# Designing a minibinder against a DUF222 domain-containing protein

The target was a DUF222 domain-containing protein from Mycobacteriaceae, possibly a single domain of it.

Target sequence: MHPIDRLEMLFGDLAELTAQRNAIDARIVEIAAEIDRDNLRGFTGARSMSALIAWKTGTTKRNADTVVAIAERLEEFPRCIEALREGRLSLDQVGVIAEGAADGSDAHYAQLAAGATVNHCVPRSNSHRDRNRNTNPRRLSGP

Starting binder sequence: MTFKERVVQRLRELGEDDLARVAESMPSGELETMVEVAYIGTGDQDLAAILTAEAYDPVERAR

Nothing was tested in a laboratory, so every structure and every effect on binding described here is a model's prediction.

## The binder's third helix and its neighbours

Step 1 changed Thr42 to Gln in helix 3 of the binder, and the predicted consequence was weaker binding. Glutamine is longer and more flexible than threonine and can reach farther for a hydrogen bond. However, the model could not place either the starting design or this variant on the target with confidence, so there were no contacts to explain the loss. The starting design remained the current lead, meaning the best design so far and the basis for the next change.

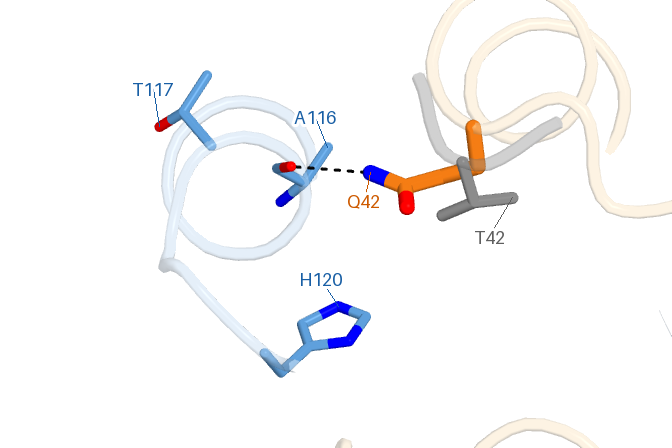
Thr42 to Gln near target Ala116, Thr117 and His120, with the old binder laid onto the new pose, the old side chain in gray, the new one in orange and target residues in blue. Throughout, dashed lines are the polar contacts of just the one model drawn; only those that persist from model to model count as bonds in the text.

In step 2, introducing Tyr39 to Asn into the binder's helix 3 decreased its predicted affinity for the target. A broad aromatic ring gave way to a small polar amide, which offers less surface to bury and is less comfortable in a helix. Either property might have mattered, but the binder's placement stayed uncertain. Tyr39 was kept.

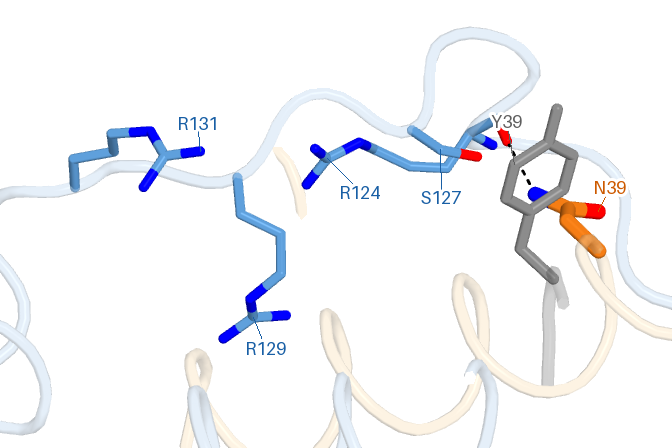
Tyr39 to Asn, with target Arg124, Ser127, Arg129 and Arg131.

Step 3 changed Glu36 to Pro, also in helix 3, and modelled binding moved downward relative to the current lead. Proline lacks the backbone amide hydrogen that an internal helical position needs, so it may have disturbed the helix. With no reliable pose before or after, this was only an inference from general chemistry. The change was dropped.

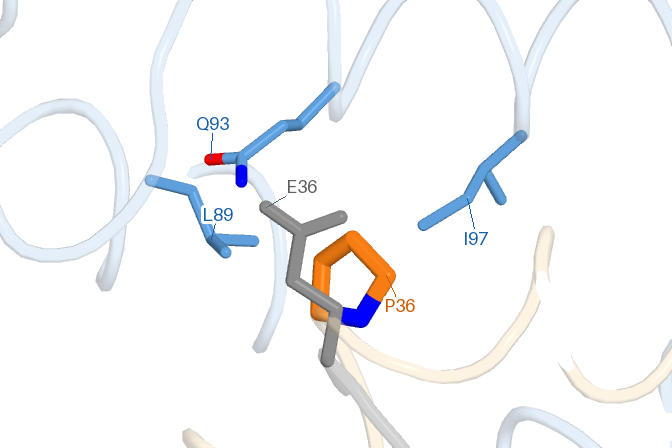
Glu36 to Pro, with the old binder laid onto the new pose and target Leu89, Gln93 and Ile97 drawn.

Step 4 combined Glu16 to Asp in a loop, Leu19 to Ile in helix 2 and Ile40 to Val in helix 3, which together compromised predicted affinity. All three were conservative: a shorter acid, a differently branched hydrophobe and a smaller hydrophobe. The binder still had no settled position, and the loss could not be assigned to any one change. None was retained.

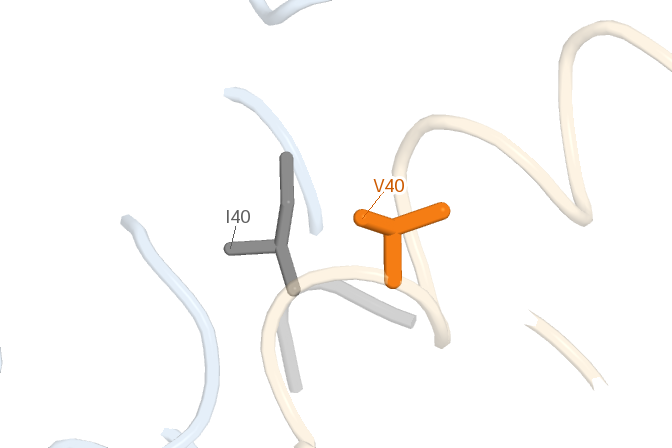
Ile40 to Val, with the old binder laid onto the new pose and no target residue near enough to draw.

In step 5, Val37 to His in helix 3 was a predicted loss for binding. A compact hydrophobic side chain became a larger, polar ring, which is generally harder to bury without a hydrogen-bonding partner. Neither version docked convincingly, so the cause remained open. Val37 stayed.

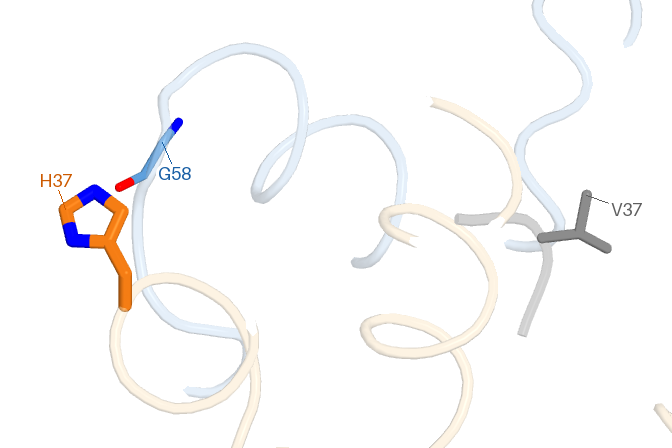
Val37 to His, with the old binder laid onto the new pose and target Gly58 drawn.

## Helix 4 and the surface around target His108

Step 6 changed Gln45 to Leu in the binder's helix 4, and this variant was predicted to be a far stronger binder than the current lead. The model now found a pose on the target, yet Leu45 itself made no consistent contact with it, so direct contacts did not explain the gain. Leucine is hydrophobic and well suited to helices, and it may have steadied the binder's fold or the way its helices were presented. This variant became the current lead.

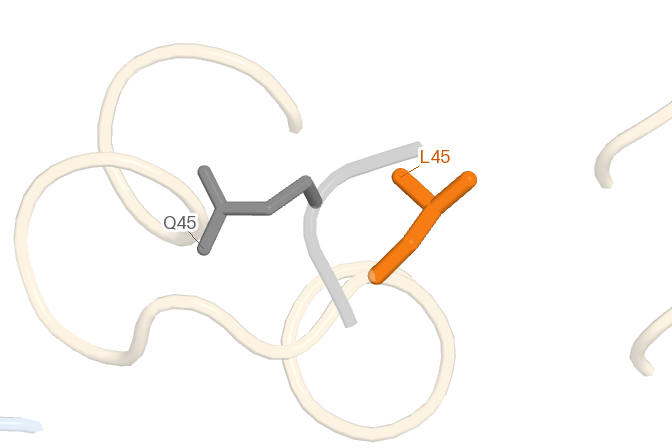
Gln45 to Leu, with the old binder laid onto the new pose and no target residue within drawing distance.

Step 7 brought together Glu30 to Asp in helix 3 with Ala49 to Ile and Tyr56 to Trp in helix 4, and the computed consequence was stronger binding. The binder's Glu30 had formed a hydrogen bond with target His108, whereas the shorter Asp30 only grazed target Ala102 and Tyr109. Position 49 had no persistent target contact with either side chain. Trp56 lay against His108 as Tyr56 had, but with a larger ring.

The pose also shifted, bringing the binder's Val59 against target Ala107, His108 and Gln111. This wider packing may have outweighed the lost hydrogen bond, although no single change could be credited. All three were carried forward.

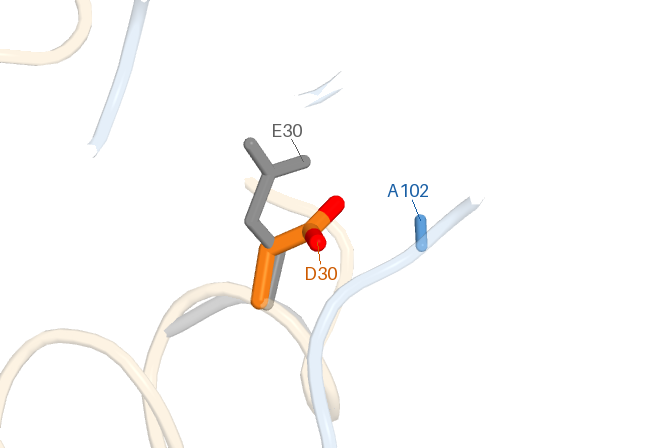
Glu30 to Asp, with the old binder laid onto the new pose and target Ala102 drawn.

## Helix 3 beside target Gln93 and Val96

In step 8, introducing Gly41 to Tyr into the binder greatly decreased its predicted affinity. Gly41 had only brushed target Gln93, and with tyrosine in its place the model could no longer settle on a pose. Glycine has just a hydrogen for a side chain, which lets a helix approach another surface closely. The likely reading was that there was no room for an aromatic ring here. Gly41 was kept.

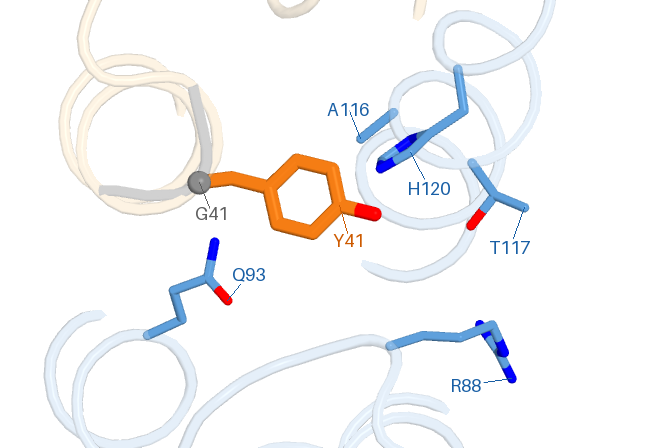
Gly41 to Tyr, with the variant laid onto the earlier design's pose and target Arg88, Gln93, Ala116, Thr117 and His120 drawn.

Step 9 changed Glu36 to Tyr, and modelled binding moved neither clearly up nor down. Both side chains rested on target Val96, while a shift in pose cost the hydrogen bond from the binder's Arg63 to the backbone of target Gly104. The nonpolar stem of a glutamate and the ring of a tyrosine can each cover a valine, so the charge appeared dispensable. This tolerance fitted the idea that proline had hurt here through the backbone. The current lead kept Glu36.

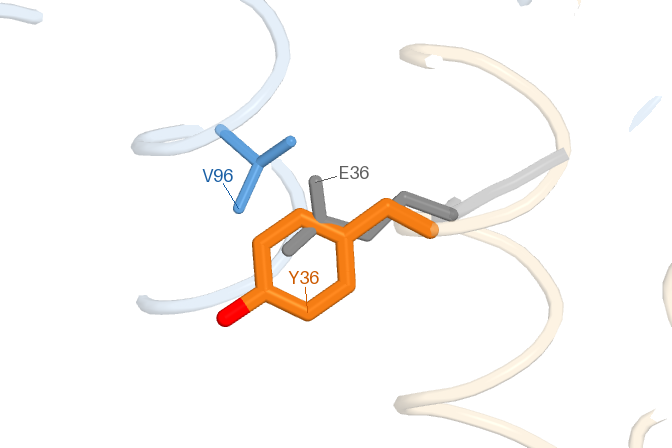
Glu36 to Tyr, with target Val96.

## Along the faces of helices 3 and 4

In step 10, the change of Leu47 to Phe in helix 4 largely spared predicted affinity. Leu47 had leaned on target Arg129, but Phe47 found no lasting partner. As the pose adjusted, the binder's Leu51 came to lie on target Gly115 and Ala116, so one patch of packing may have compensated for another. The change was not adopted.

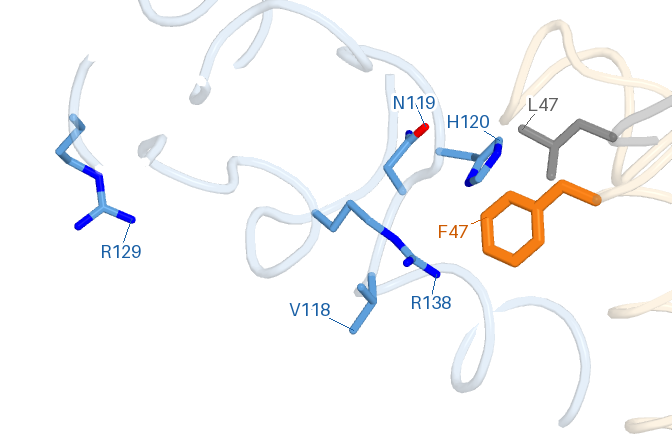
Leu47 to Phe, with target Val118, Asn119, His120, Arg129 and Arg138.

Step 11 combined Met34 to Tyr and Ala38 to Trp in helix 3 with Glu60 to Leu in helix 4, and the set was a large predicted loss for binding. Tyr34 kept the methionine's packing on target His108, Tyr109 and Leu112 and added a hydrogen bond to the His108 backbone. Ala38 had touched only Leu112, whereas Trp38 also reached target Gly115, Ala116 and His120. Leu60 could not replace the hydrogen bond from Glu60 to His108 and had no regular target contact.

The binder shifted as well. Its Asp30 gained a hydrogen bond to target Tyr109 and its Thr33 met target Ile97, but Thr33 lost both its packing and its hydrogen bond to the backbone of target Gly100. The binder's Val37 also parted from Tyr109. The bulkier rings may have pushed helix 3 out of its seat, or the missing Glu60 bond may have mattered, and this step could not separate the two. Added contacts were evidently no guarantee of a better fit, and all three changes were discarded.

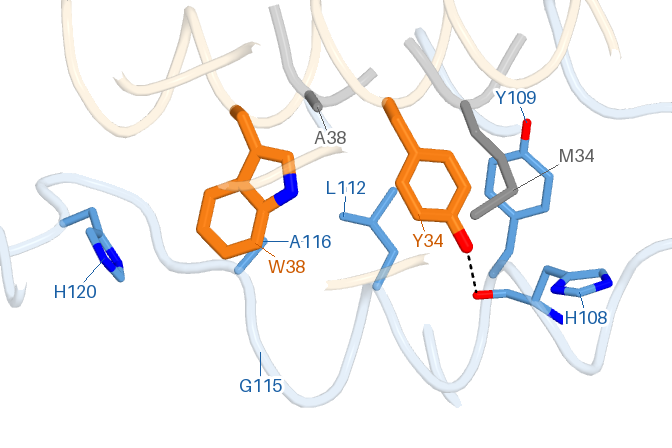
Met34 to Tyr and Ala38 to Trp, with target His108, Tyr109, Leu112, Gly115, Ala116 and His120.

Step 12 changed Leu47 to Trp, giving a variant predicted to bind about as well as the current lead. The leucine's packing on target Arg129 became a glancing contact with Asn126 and Arg129, and the pose moved to set the binder's Leu51 on target Gly115. Since phenylalanine had been neutral too, position 47 seemed to have room for a ring but little use for one. Leu47 stayed.

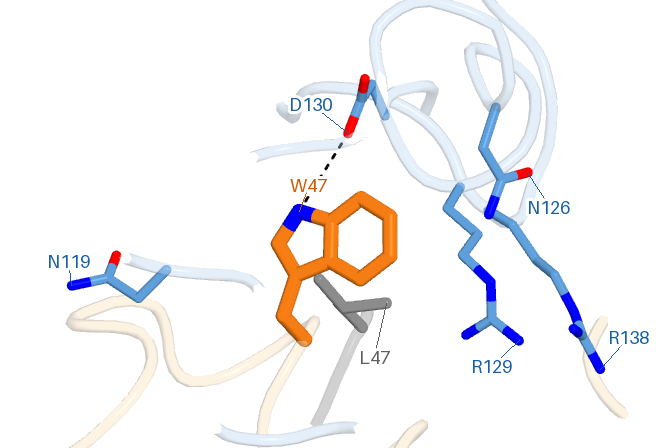
Leu47 to Trp, with target Asn119, Asn126, Arg129, Asp130 and Arg138.

Step 13 changed Ile40 to Leu in helix 3, and the predicted consequence was roughly preserved binding. Ile40 had packed against target Gln93, while Leu40 touched both Asp92 and Gln93. The binder's Leu51 also met target Ala116 in the shifted pose. The two isomers have the same size and similar hydrophobicity, which probably let either cover this polar patch. Ile40 was retained.

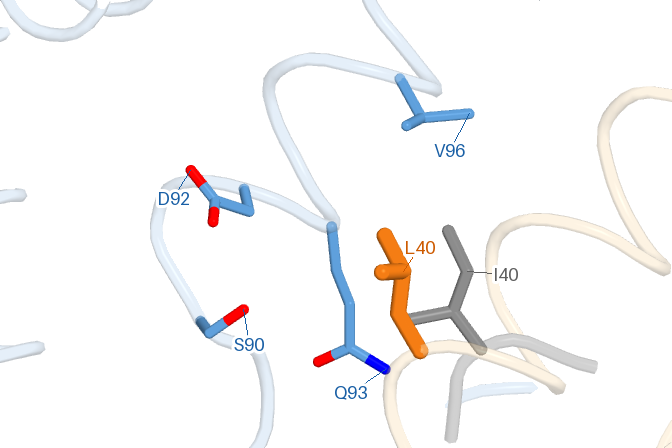
Ile40 to Leu, with target Ser90, Asp92, Gln93 and Val96.

## Helix 4 and its tail, facing target Gln111 and Ala116

In step 14, introducing Leu45 to Phe and Ala55 to Ser in helix 4, along with Arg63 to Tyr in the terminal loop, decreased the binder's predicted affinity. Phe45, like the leucine, had no stable target contact. Ser55 still sat on target Gln111 and Leu112, but it put a polar hydroxyl where alanine had offered a methyl group. Tyr63 lost the arginine's hydrogen bond to the backbone of target Gly104.

With the shift in pose, the binder's Leu51 gained target Gly115, but its Val59 came away from target Ala107, His108 and Gln111. That packing had appeared with the gain in step 7, making its loss a plausible cause, though the responsible change was not isolated. None of the three was kept.

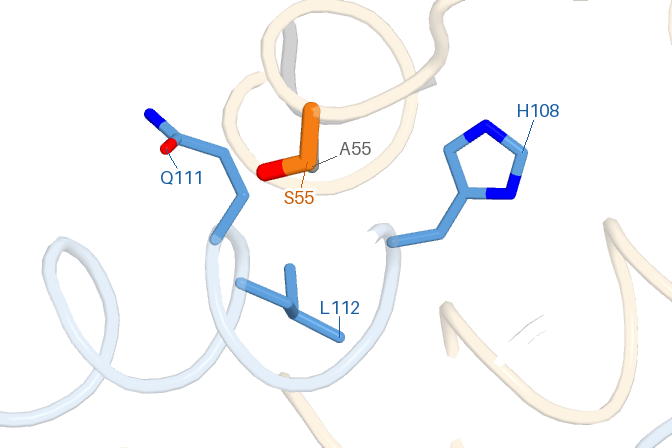
Ala55 to Ser, with target His108, Gln111 and Leu112.

Step 15 changed Pro58 to Lys in helix 4, and modelled binding moved upward. Pro58 had made no sustained contact, whereas Lys58 packed against target Gln111. The pose shifted, placing the binder's Leu51 on target Ala116 and breaking the bond from its Arg63 to target Gly104, which was apparently expendable. Lysine's long nonpolar stem may have supplied useful packing, and removing proline may also have made the end of the helix more regular. This variant became the current lead.

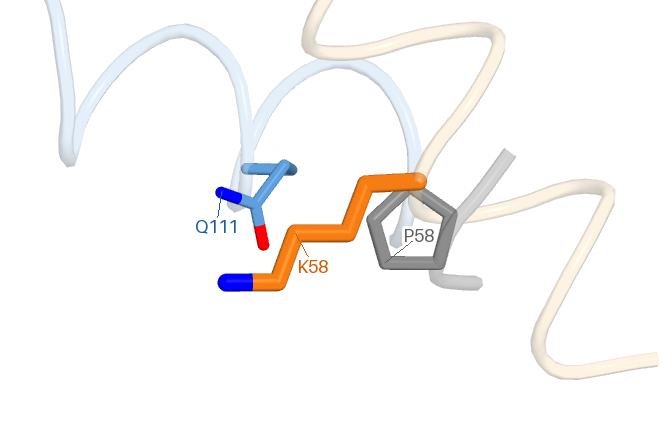
Pro58 to Lys, with target Gln111.

In step 16, the change of Leu51 to Glu in helix 4 left predicted affinity about the same. Leu51 had covered target Gly115 and Ala116. In a shifted pose, Glu51 kept Ala116, gave up Gly115 and formed a hydrogen bond with target Asn119. The polar bond seemed to repay the lost packing, and the current lead kept Leu51.

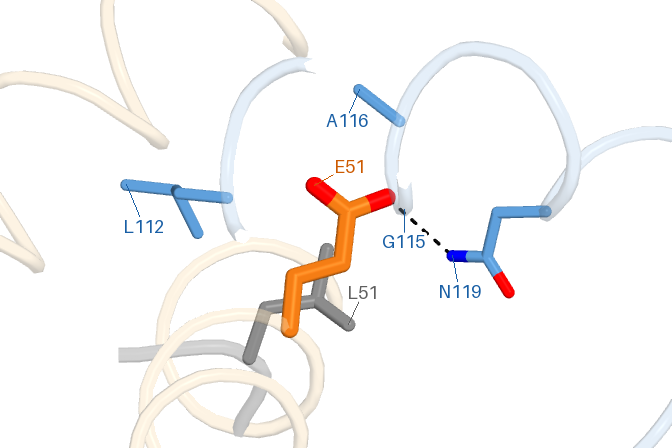
Leu51 to Glu, with target Leu112, Gly115, Ala116 and Asn119.

## What the target wanted from a binder

The best design overall came from step 15. It carried Glu30 to Asp, Gln45 to Leu, Ala49 to Ile, Tyr56 to Trp and Pro58 to Lys. It was predicted to bind far better than the starting design, with a confidently modelled interface.

Final binder sequence: MTFKERVVQRLRELGEDDLARVAESMPSGDLETMVEVAYIGTGDLDLAIILTAEAWDKVERAR

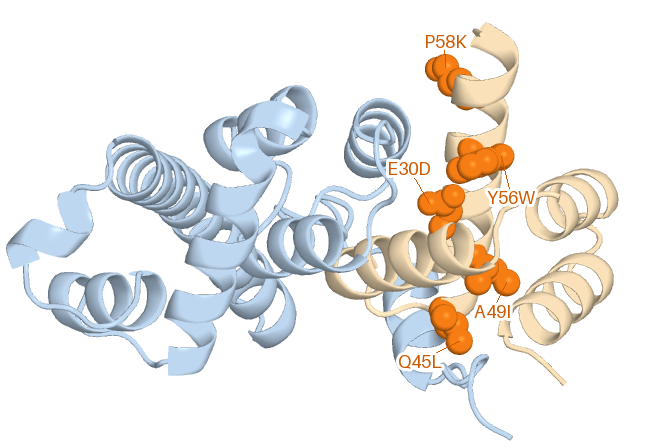
The whole final complex, with the target in pale blue, the binder in pale orange and the side chains that differ from the start as orange spheres.

The predictions favored a binder that gripped the target mainly through helices 3 and 4. On helix 3, the binder's Met34, Val37 and Ala38 provided small or flexible nonpolar side chains around target Leu112, with Met34 and Val37 also covering Tyr109. Val37 additionally packed on target Gln93, Val96 and Ile97 and hydrogen-bonded to Gln93 through its backbone. The binder's Thr33 supplied a small polar group for the backbone of target Gly100.

On helix 4, the favored design met target His108 with an aromatic ring at position 56, a compact hydrophobe at 59 and a hydrogen-bonding glutamate at 60. The binder's Ala55, Lys58 and Val59 surrounded target Gln111. A further patch formed around target Leu140, which in the final model touched the binder's Leu45 and Ile49 as well as Arg6, Val7 and Arg10 of helix 1. Leucine was strongly preferred to glutamine at position 45, although its direct contacts had not been evident when it was introduced.

The predictions allowed some freedom at other binder positions: glutamate or tyrosine at 36, isoleucine or leucine at 40, leucine or an aromatic at 47, and leucine or glutamate at 51. They argued against proline at 36 or 58 and against a bulky ring at 41, where glycine was favored. They also disfavored combinations of changes that pulled the binder's Thr33 off target Gly100 or its Val59 off the His108 region, even when new contacts appeared elsewhere.